# A minibinder against a DUF1934 protein

The starting design, a 74-residue minibinder, laid a four-stranded sheet against a DUF1934 domain-containing protein from Bacillota. All structures and effects on binding were computed, not measured.

Target: MQQQVMISIRGEQEYEGTEKDVTEFVTEGTLTSTDYGYALEYDESALTGMEGTHTAFEIHPNSVSLVRTGRFHSQMIFERDKKHCSLYETPYGTMTLDIVTRTLRADLDETGGELEIRYAIEIEHQITGTSRFFIQVRQNTAAEAEKQNVKNGKGW

Starting binder: MSDDSYVRLIPPPGGPGLVVVAVRPRDEEITREEIREEARRFARARGYRLVGVRVIPRPDFLVIVIRIVPEREQ

Here is the predicted structure of the unmutated complex.
Amino acid sequence: MQQQVMISIRGEQEYEGTEKDVTEFVTEGTLTSTDYGYALEYDESALTGMEGTHTAFEIHPNSVSLVRTGRFHSQMIFERDKKHCSLYETPYGTMTLDIVTRTLRADLDETGGELEIRYAIEIEHQITGTSRFFIQVRQNTAAEAEKQNVKNGKGW
Amino acid sequence: MSDDSYVRLIPPPGGPGLVVVAVRPRDEEITREEIREEARRFARARGYRLVGVRVIPRPDFLVIVIRIVPEREQ
């Protein structure tokens, strides 16, 4: 079962040697109920610097998979109480990149709710940045969808 | 970034921009300021601006972690 939804996203990112980066935006998308959880999908825009990218969260009780397709291709896996480890072969040696999930709270039903994830990225076993995002999802109507499309299409 | 760098892009959720991880051969002569300037040029060429650089030295290679965000221009 798929529903049109409004998605509010707040992201906070801190990397060593940089100022804390905070963004907030609202976009429309879809929420689909599945046997094991929910799929939350939306298109990225110029506001996020990833226009031409489709973003899909697959949300399960103890894990979230984030997949991007189109202009950018990526997958991030957040697992409660676990480190997700990845190895990348380079011409100069193998590099490690790990996602360490600190918090995963998913309070969603078929009409919406909330998702909060706090995590760190470790590169070569050193923490290089921490991030937090908080997502709120609510049901949308055709009139609300049109208003939000106009807002999101003009870059504020 | 040098021509020899291996580059991987990581777009975090909910925020504008990318984490760029570059791996390059170890070069005893290159300075942190030179690395930062290369990272700035890399970002600018793609419509981004540099917001941070970290260098993680390994025995045979360097790992360079940079944060870039889109140029804000309408």

The binder's strands met target Tyr92, Met95 and Ile123, while the loop after strand 1 reached toward target Met76 and Phe133. Each round altered the baseline, the best design so far, and only predicted gains were carried forward.

## The face of the sheet

Round 1 made Val23→Phe and Tyr48→Phe. Val23 had rested on target Thr90, Tyr92 and Met95, while Tyr48 hydrogen-bonded to target Gly49's backbone. The binder's predicted grip loosened. Phe23 kept the valine's partners, but Phe48 lacked the hydroxyl for that bond, a plausible cost.

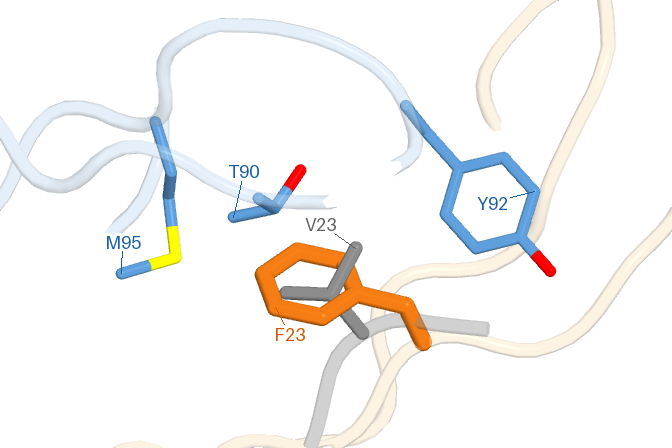
Val23→Phe beside target Thr90, Tyr92 and Met95, with the old side chain gray, the new orange and the target's residues blue. Throughout, dashed lines are the polar contacts of just the one model drawn; the text counts only contacts that most of the models share.

Round 2 tried Arg58→Tyr, replacing a salt bridge to target Glu124, and Pro70→Tyr, next to target Gly49. The model suggested lower affinity. Tyr70 added target Thr48, but Tyr58 offered Glu124 only a neutral hydrogen bond, perhaps a poor substitute for paired charges.

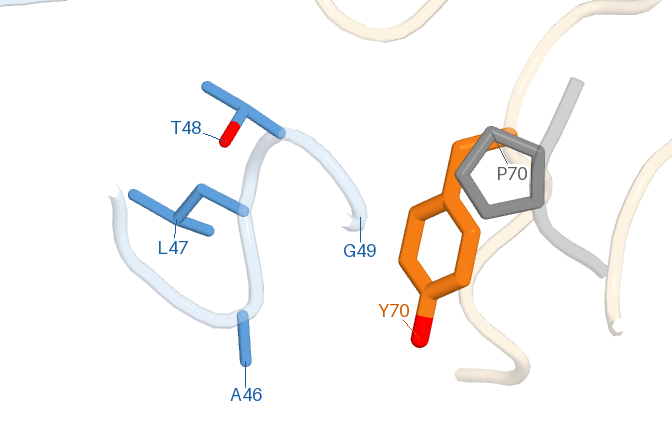
Pro70→Tyr near target Thr48 and Gly49.

Round 3 combined Val21→Lys and Ile56→Leu. Both original residues had touched target Ile123, and Val21 also met target Met95. Predicted binding was judged far worse. No reliable placement emerged, possibly because lysine brought a charge into a nonpolar patch.

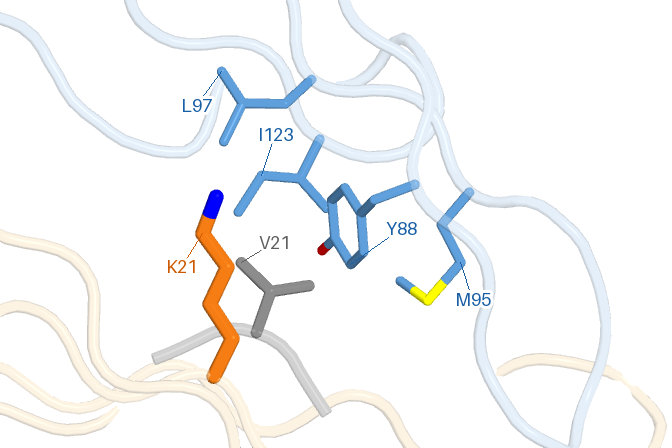
Val21→Lys with target Met95, Leu97 and Ile123.

## The loop and the sheet's rim

Round 4 introduced Pro13→Glu and Val23→Thr. Pro13 had nestled among target Phe57, Leu66, Met76, Phe78, Tyr119 and Phe133, and Val23 against target Thr90, Tyr92 and Met95. The pair weakened predicted affinity. The binder shifted: Glu13 left most of that pocket to hydrogen-bond with target Gln13 and Ser131, and Thr23 kept only Thr90. Both sites probably preferred nonpolar side chains.

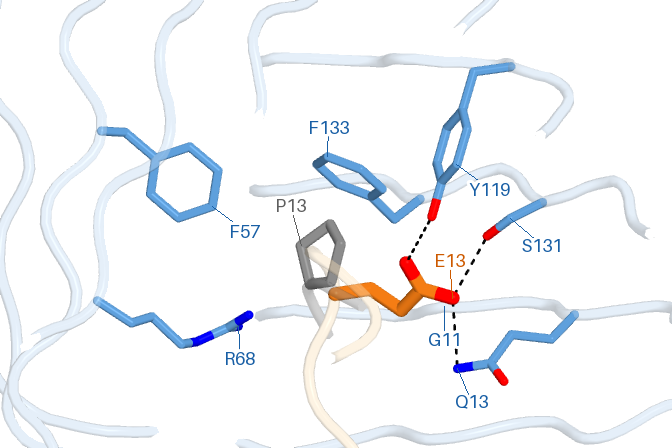
Pro13→Glu among target Gln13, Ser131 and Phe133.

Round 5 made Val23→Lys and Phe61→Tyr, both at residues touching target Tyr92, with Phe61 also covering target Gly93. These changes strongly disfavored binding in the model. The binder moved, Lys23 merely grazed the target, and Tyr61 hydrogen-bonded to target Glu124 instead. Disrupted packing around Tyr92 was a likely cause.

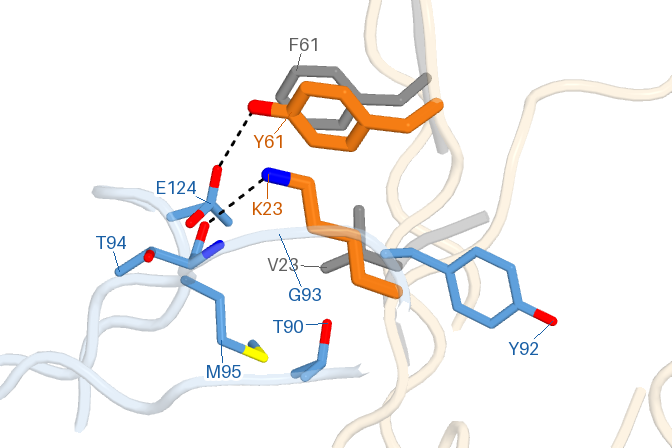
Val23→Lys and Phe61→Tyr near target Tyr92, Met95 and Glu124.

Round 6 applied Pro25→Trp, against target Tyr92, and Arg58→Ser, opposite target Glu124. The modelled grip slackened. Trp25 still met Tyr92, but Ser58 reduced the salt bridge to a hydrogen bond, again suggesting that the charge mattered.

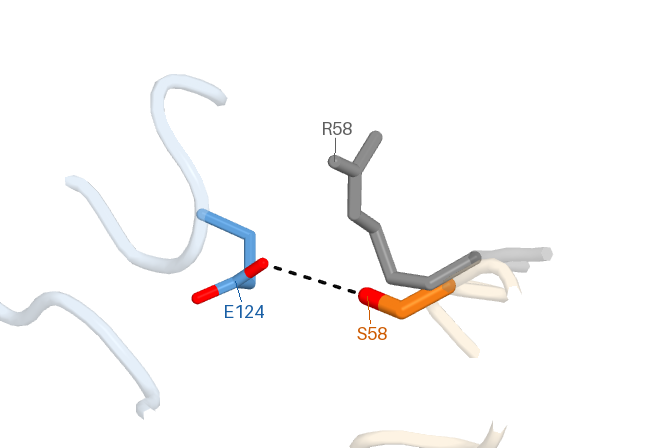
Arg58→Ser opposite target Glu124.

Round 7 paired Pro11→Tyr with Arg54→Glu. Pro11 had touched target Met50, Arg68 and Ser74; Arg54 had formed a salt bridge with target Glu16 and hydrogen bonds with target Gln126 and Ile127. The model left affinity about where it was, so the starting design remained the baseline. Tyr11 added target Phe72, while Glu54 kept the Gln126 bond but faced Glu16's like charge. Gain and loss may have cancelled.

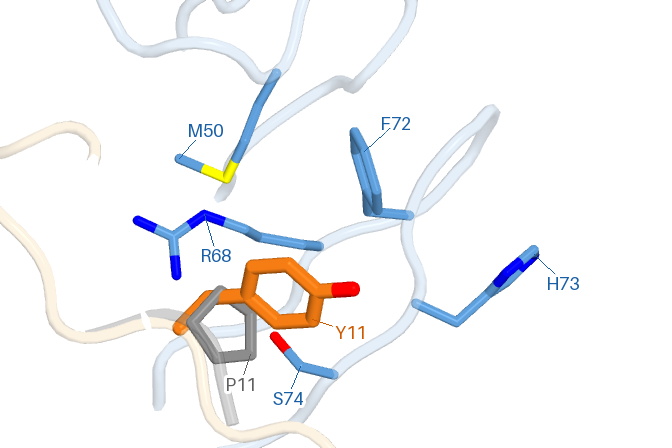
Pro11→Tyr among target Met50, Arg68, Phe72 and Ser74.

Round 8 made Ile56→Val, on target Ile123, and Phe61→Gln, on target Tyr92 and Gly93. Computed binding came out worse. The shorter Val56 traded Ile123 for target Gln126, and Gln61 retained only Tyr92, probably thinning the nonpolar packing.

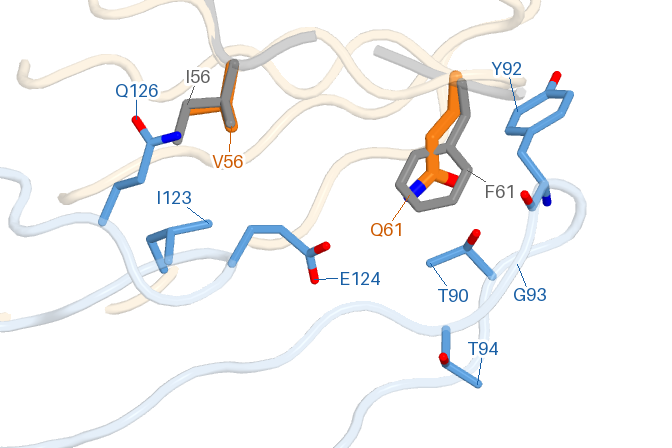
Phe61→Gln and Ile56→Val near target Tyr92, Gly93, Ile123 and Gln126.

Round 9 tested Asp4→Gln and Pro25→Tyr, which had met target Tyr92 through a backbone hydrogen bond and packing, respectively. Predicted affinity fell. Gln4 lost the bond. Tyr25 stayed on Tyr92, but, as with Trp25, binder Val21 parted from target Ile123 and binder Val23 from target Met95. Large rings here may have propped the sheet away.

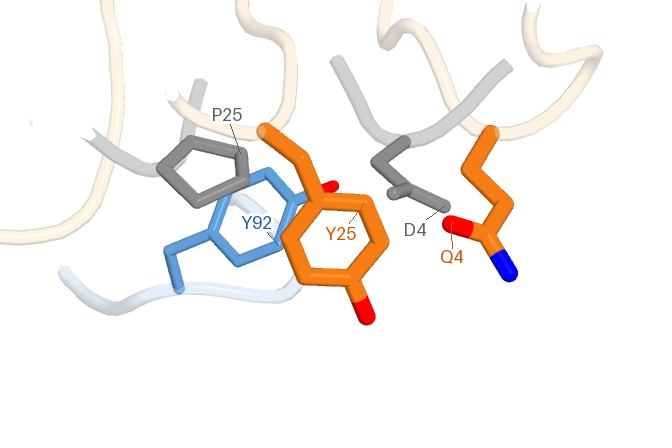
Pro25→Tyr and Asp4→Gln around target Tyr92.

Round 10 brought Pro13→Tyr, in the pocket by target Met76 and Phe133, and Val23→Ile, on target Thr90, Tyr92 and Met95. The combination disfavored predicted binding. Tyr13 touched only target Tyr119, and Ile23 lost Met95, suggesting that shape mattered alongside nonpolar character.

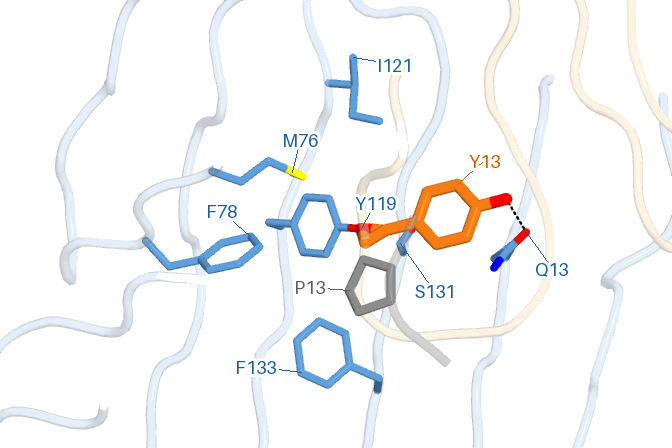
Pro13→Tyr beside target Met76, Tyr119 and Phe133.

## The flanks of the interface

Round 11 made Val19→Phe, against target Tyr15, and Val23→His, on target Thr90, Tyr92 and Met95. The predicted hold weakened. Phe19 added target Ile121, and His23 kept the valine's partners while hydrogen-bonding to target Tyr88. However, binder Pro11 and Pro12 lost contacts, so the extra bulk may have disturbed the loop.

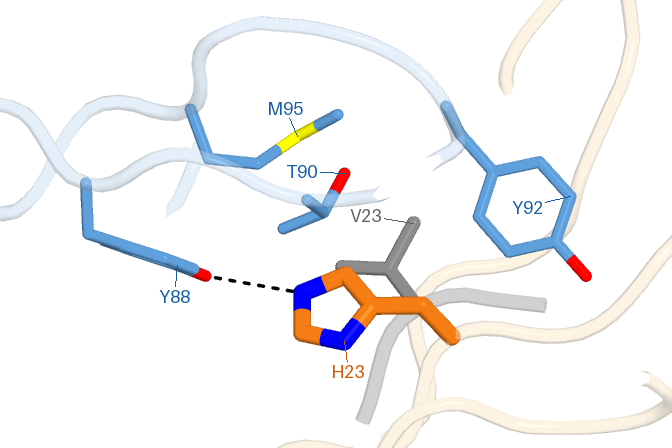
Val23→His with target Tyr88, Thr90, Tyr92 and Met95.

Round 12 tried Leu9→Gln, on target Phe72, and Pro70→Lys, on target Gly49. The model pointed to lower affinity. Both new residues kept those partners and, although binder Val23 slipped off target Met95, the contacts offered no clear explanation.

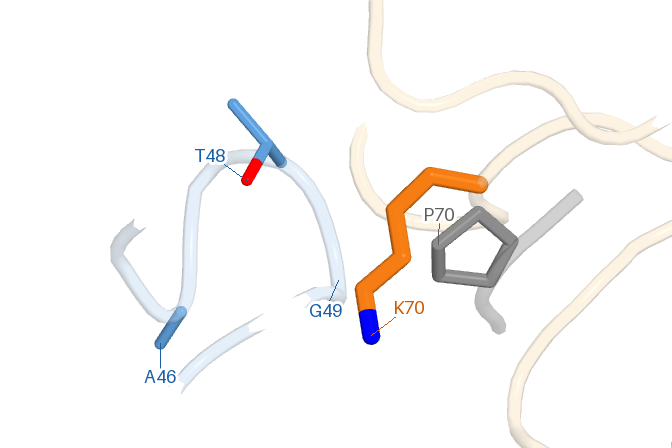
Pro70→Lys near target Thr48 and Gly49.

Round 13 combined Asp3→Glu and Gly52→Ser. Asp3 had no lasting target contact, and Gly52 only brushed target Thr18. Predicted binding was judged better, and this variant became the baseline. Glu3 remained free and Ser52 just grazed target Tyr15, so direct contacts did not explain the gain. The effect may have been indirect: in the binder's loop, Gly15 gained a backbone hydrogen bond to target Gln13.

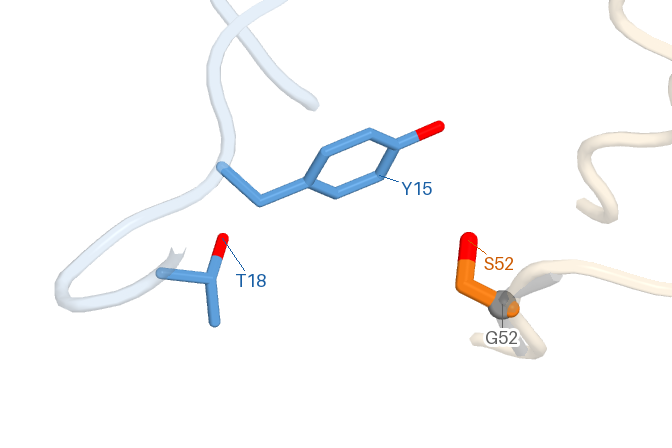
Gly52→Ser near target Tyr15 and Thr18.

## Around target Tyr15

Round 14 added Pro12→Leu and Val51→Leu. Pro12 had touched target Gln13 and hydrogen-bonded through its backbone to target Arg68; Val51 scarcely reached target Asp21. Predicted affinity rose, and both changes joined the baseline. Leu12 lost the Arg68 bond but lay against target Gln13 and Tyr15, while Leu51 reached target Thr18. Either leucine could have helped by extending the packing.

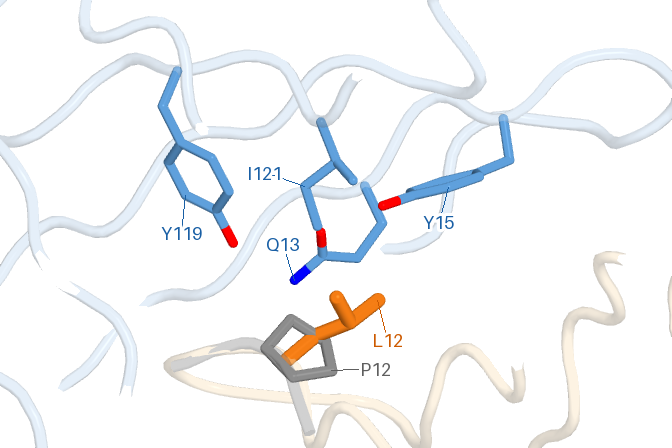
Pro12→Leu with target Gln13 and Tyr15.

Round 15 made Val23→Gly, on target Thr90, Tyr92 and Met95, and Arg54→Gln, at the links to target Glu16, Gln126 and Ile127. The pair strongly disfavored modelled binding and was dropped. Gly23 hardly met Tyr92, and Gln54 exchanged those links for contact with target Tyr15. Since round 7 had tolerated replacing Arg54, the missing valine was the likelier cause, though neither change was tested alone.

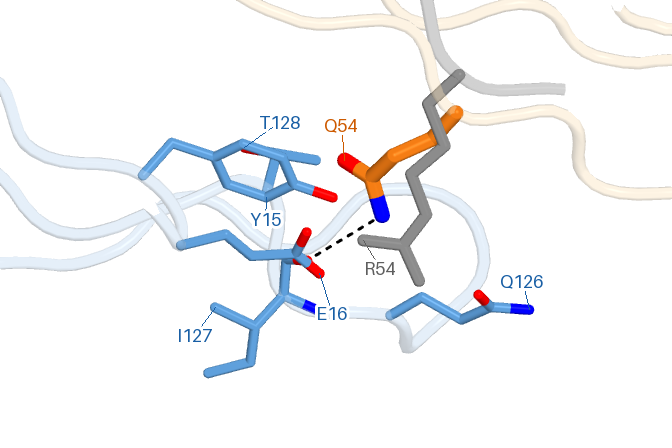
Arg54→Gln near target Tyr15, Glu16 and Gln126.

Round 16 tried Pro16→Tyr and Arg67→Asn. Pro16 had rested on target Asp21, while Arg67 formed a salt bridge with it and touched target Gln13 and Tyr15. The predicted grip loosened greatly, and the baseline stood. Tyr16 moved to target Thr23 and Phe25, and Asn67 kept only Tyr15. Binder Gly15 and Gly17 also lost their backbone hydrogen bonds to the target, suggesting that the loop had been unseated.

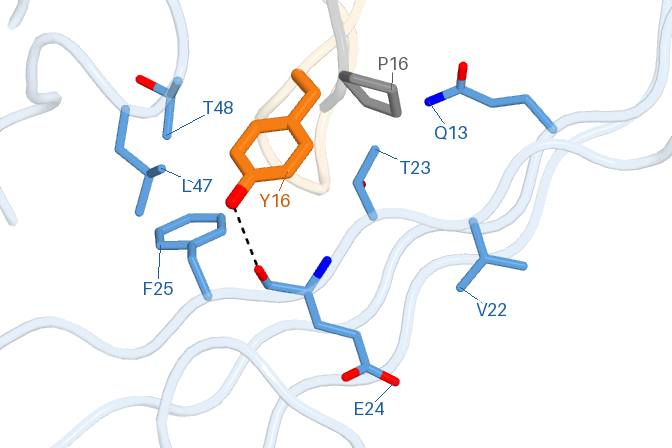
Pro16→Tyr beside target Thr23, Phe25 and Thr48.

## What the target asks of a binder

The best design came from round 14 and carried Asp3→Glu, Pro12→Leu, Val51→Leu and Gly52→Ser. It was predicted to bind far better than the start, with a confidently modelled interface.

Final binder: MSEDSYVRLIPLPGGPGLVVVAVRPRDEEITREEIREEARRFARARGYRLLSVRVIPRPDFLVIVIRIVPEREQ

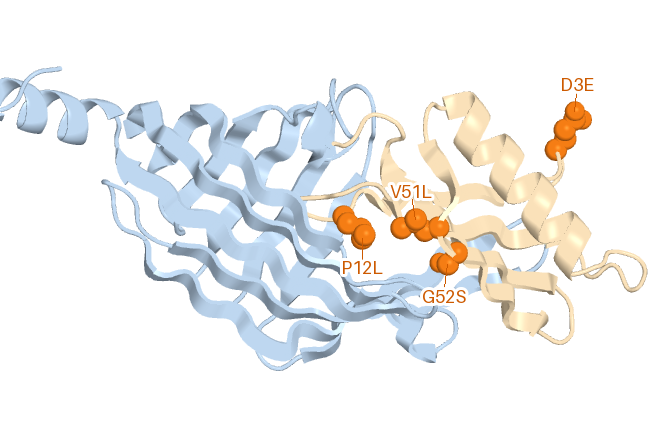
The final complex, with the target pale blue, the binder pale orange and side chains that differ from the start as orange spheres.

Because changes came in pairs, each position's preference remained an inference. The predictions favored a compact nonpolar core: binder Pro13 in the pocket by target Met76 and Phe133, Val21 and Val23 on target Met95, Ile56 on target Ile123, and Pro25 and Phe61 against target Tyr92. Around it, they favored binder Arg58 and Arg67 opposite target Glu124 and Asp21, intact backbone hydrogen bonds from the loop, and leucines at binder positions 12 and 51 reaching target Tyr15 and Thr18. They argued against charges in the core, large rings at binder positions 13, 16 and 25, and replacing Val23, whether with something larger, smaller or more polar.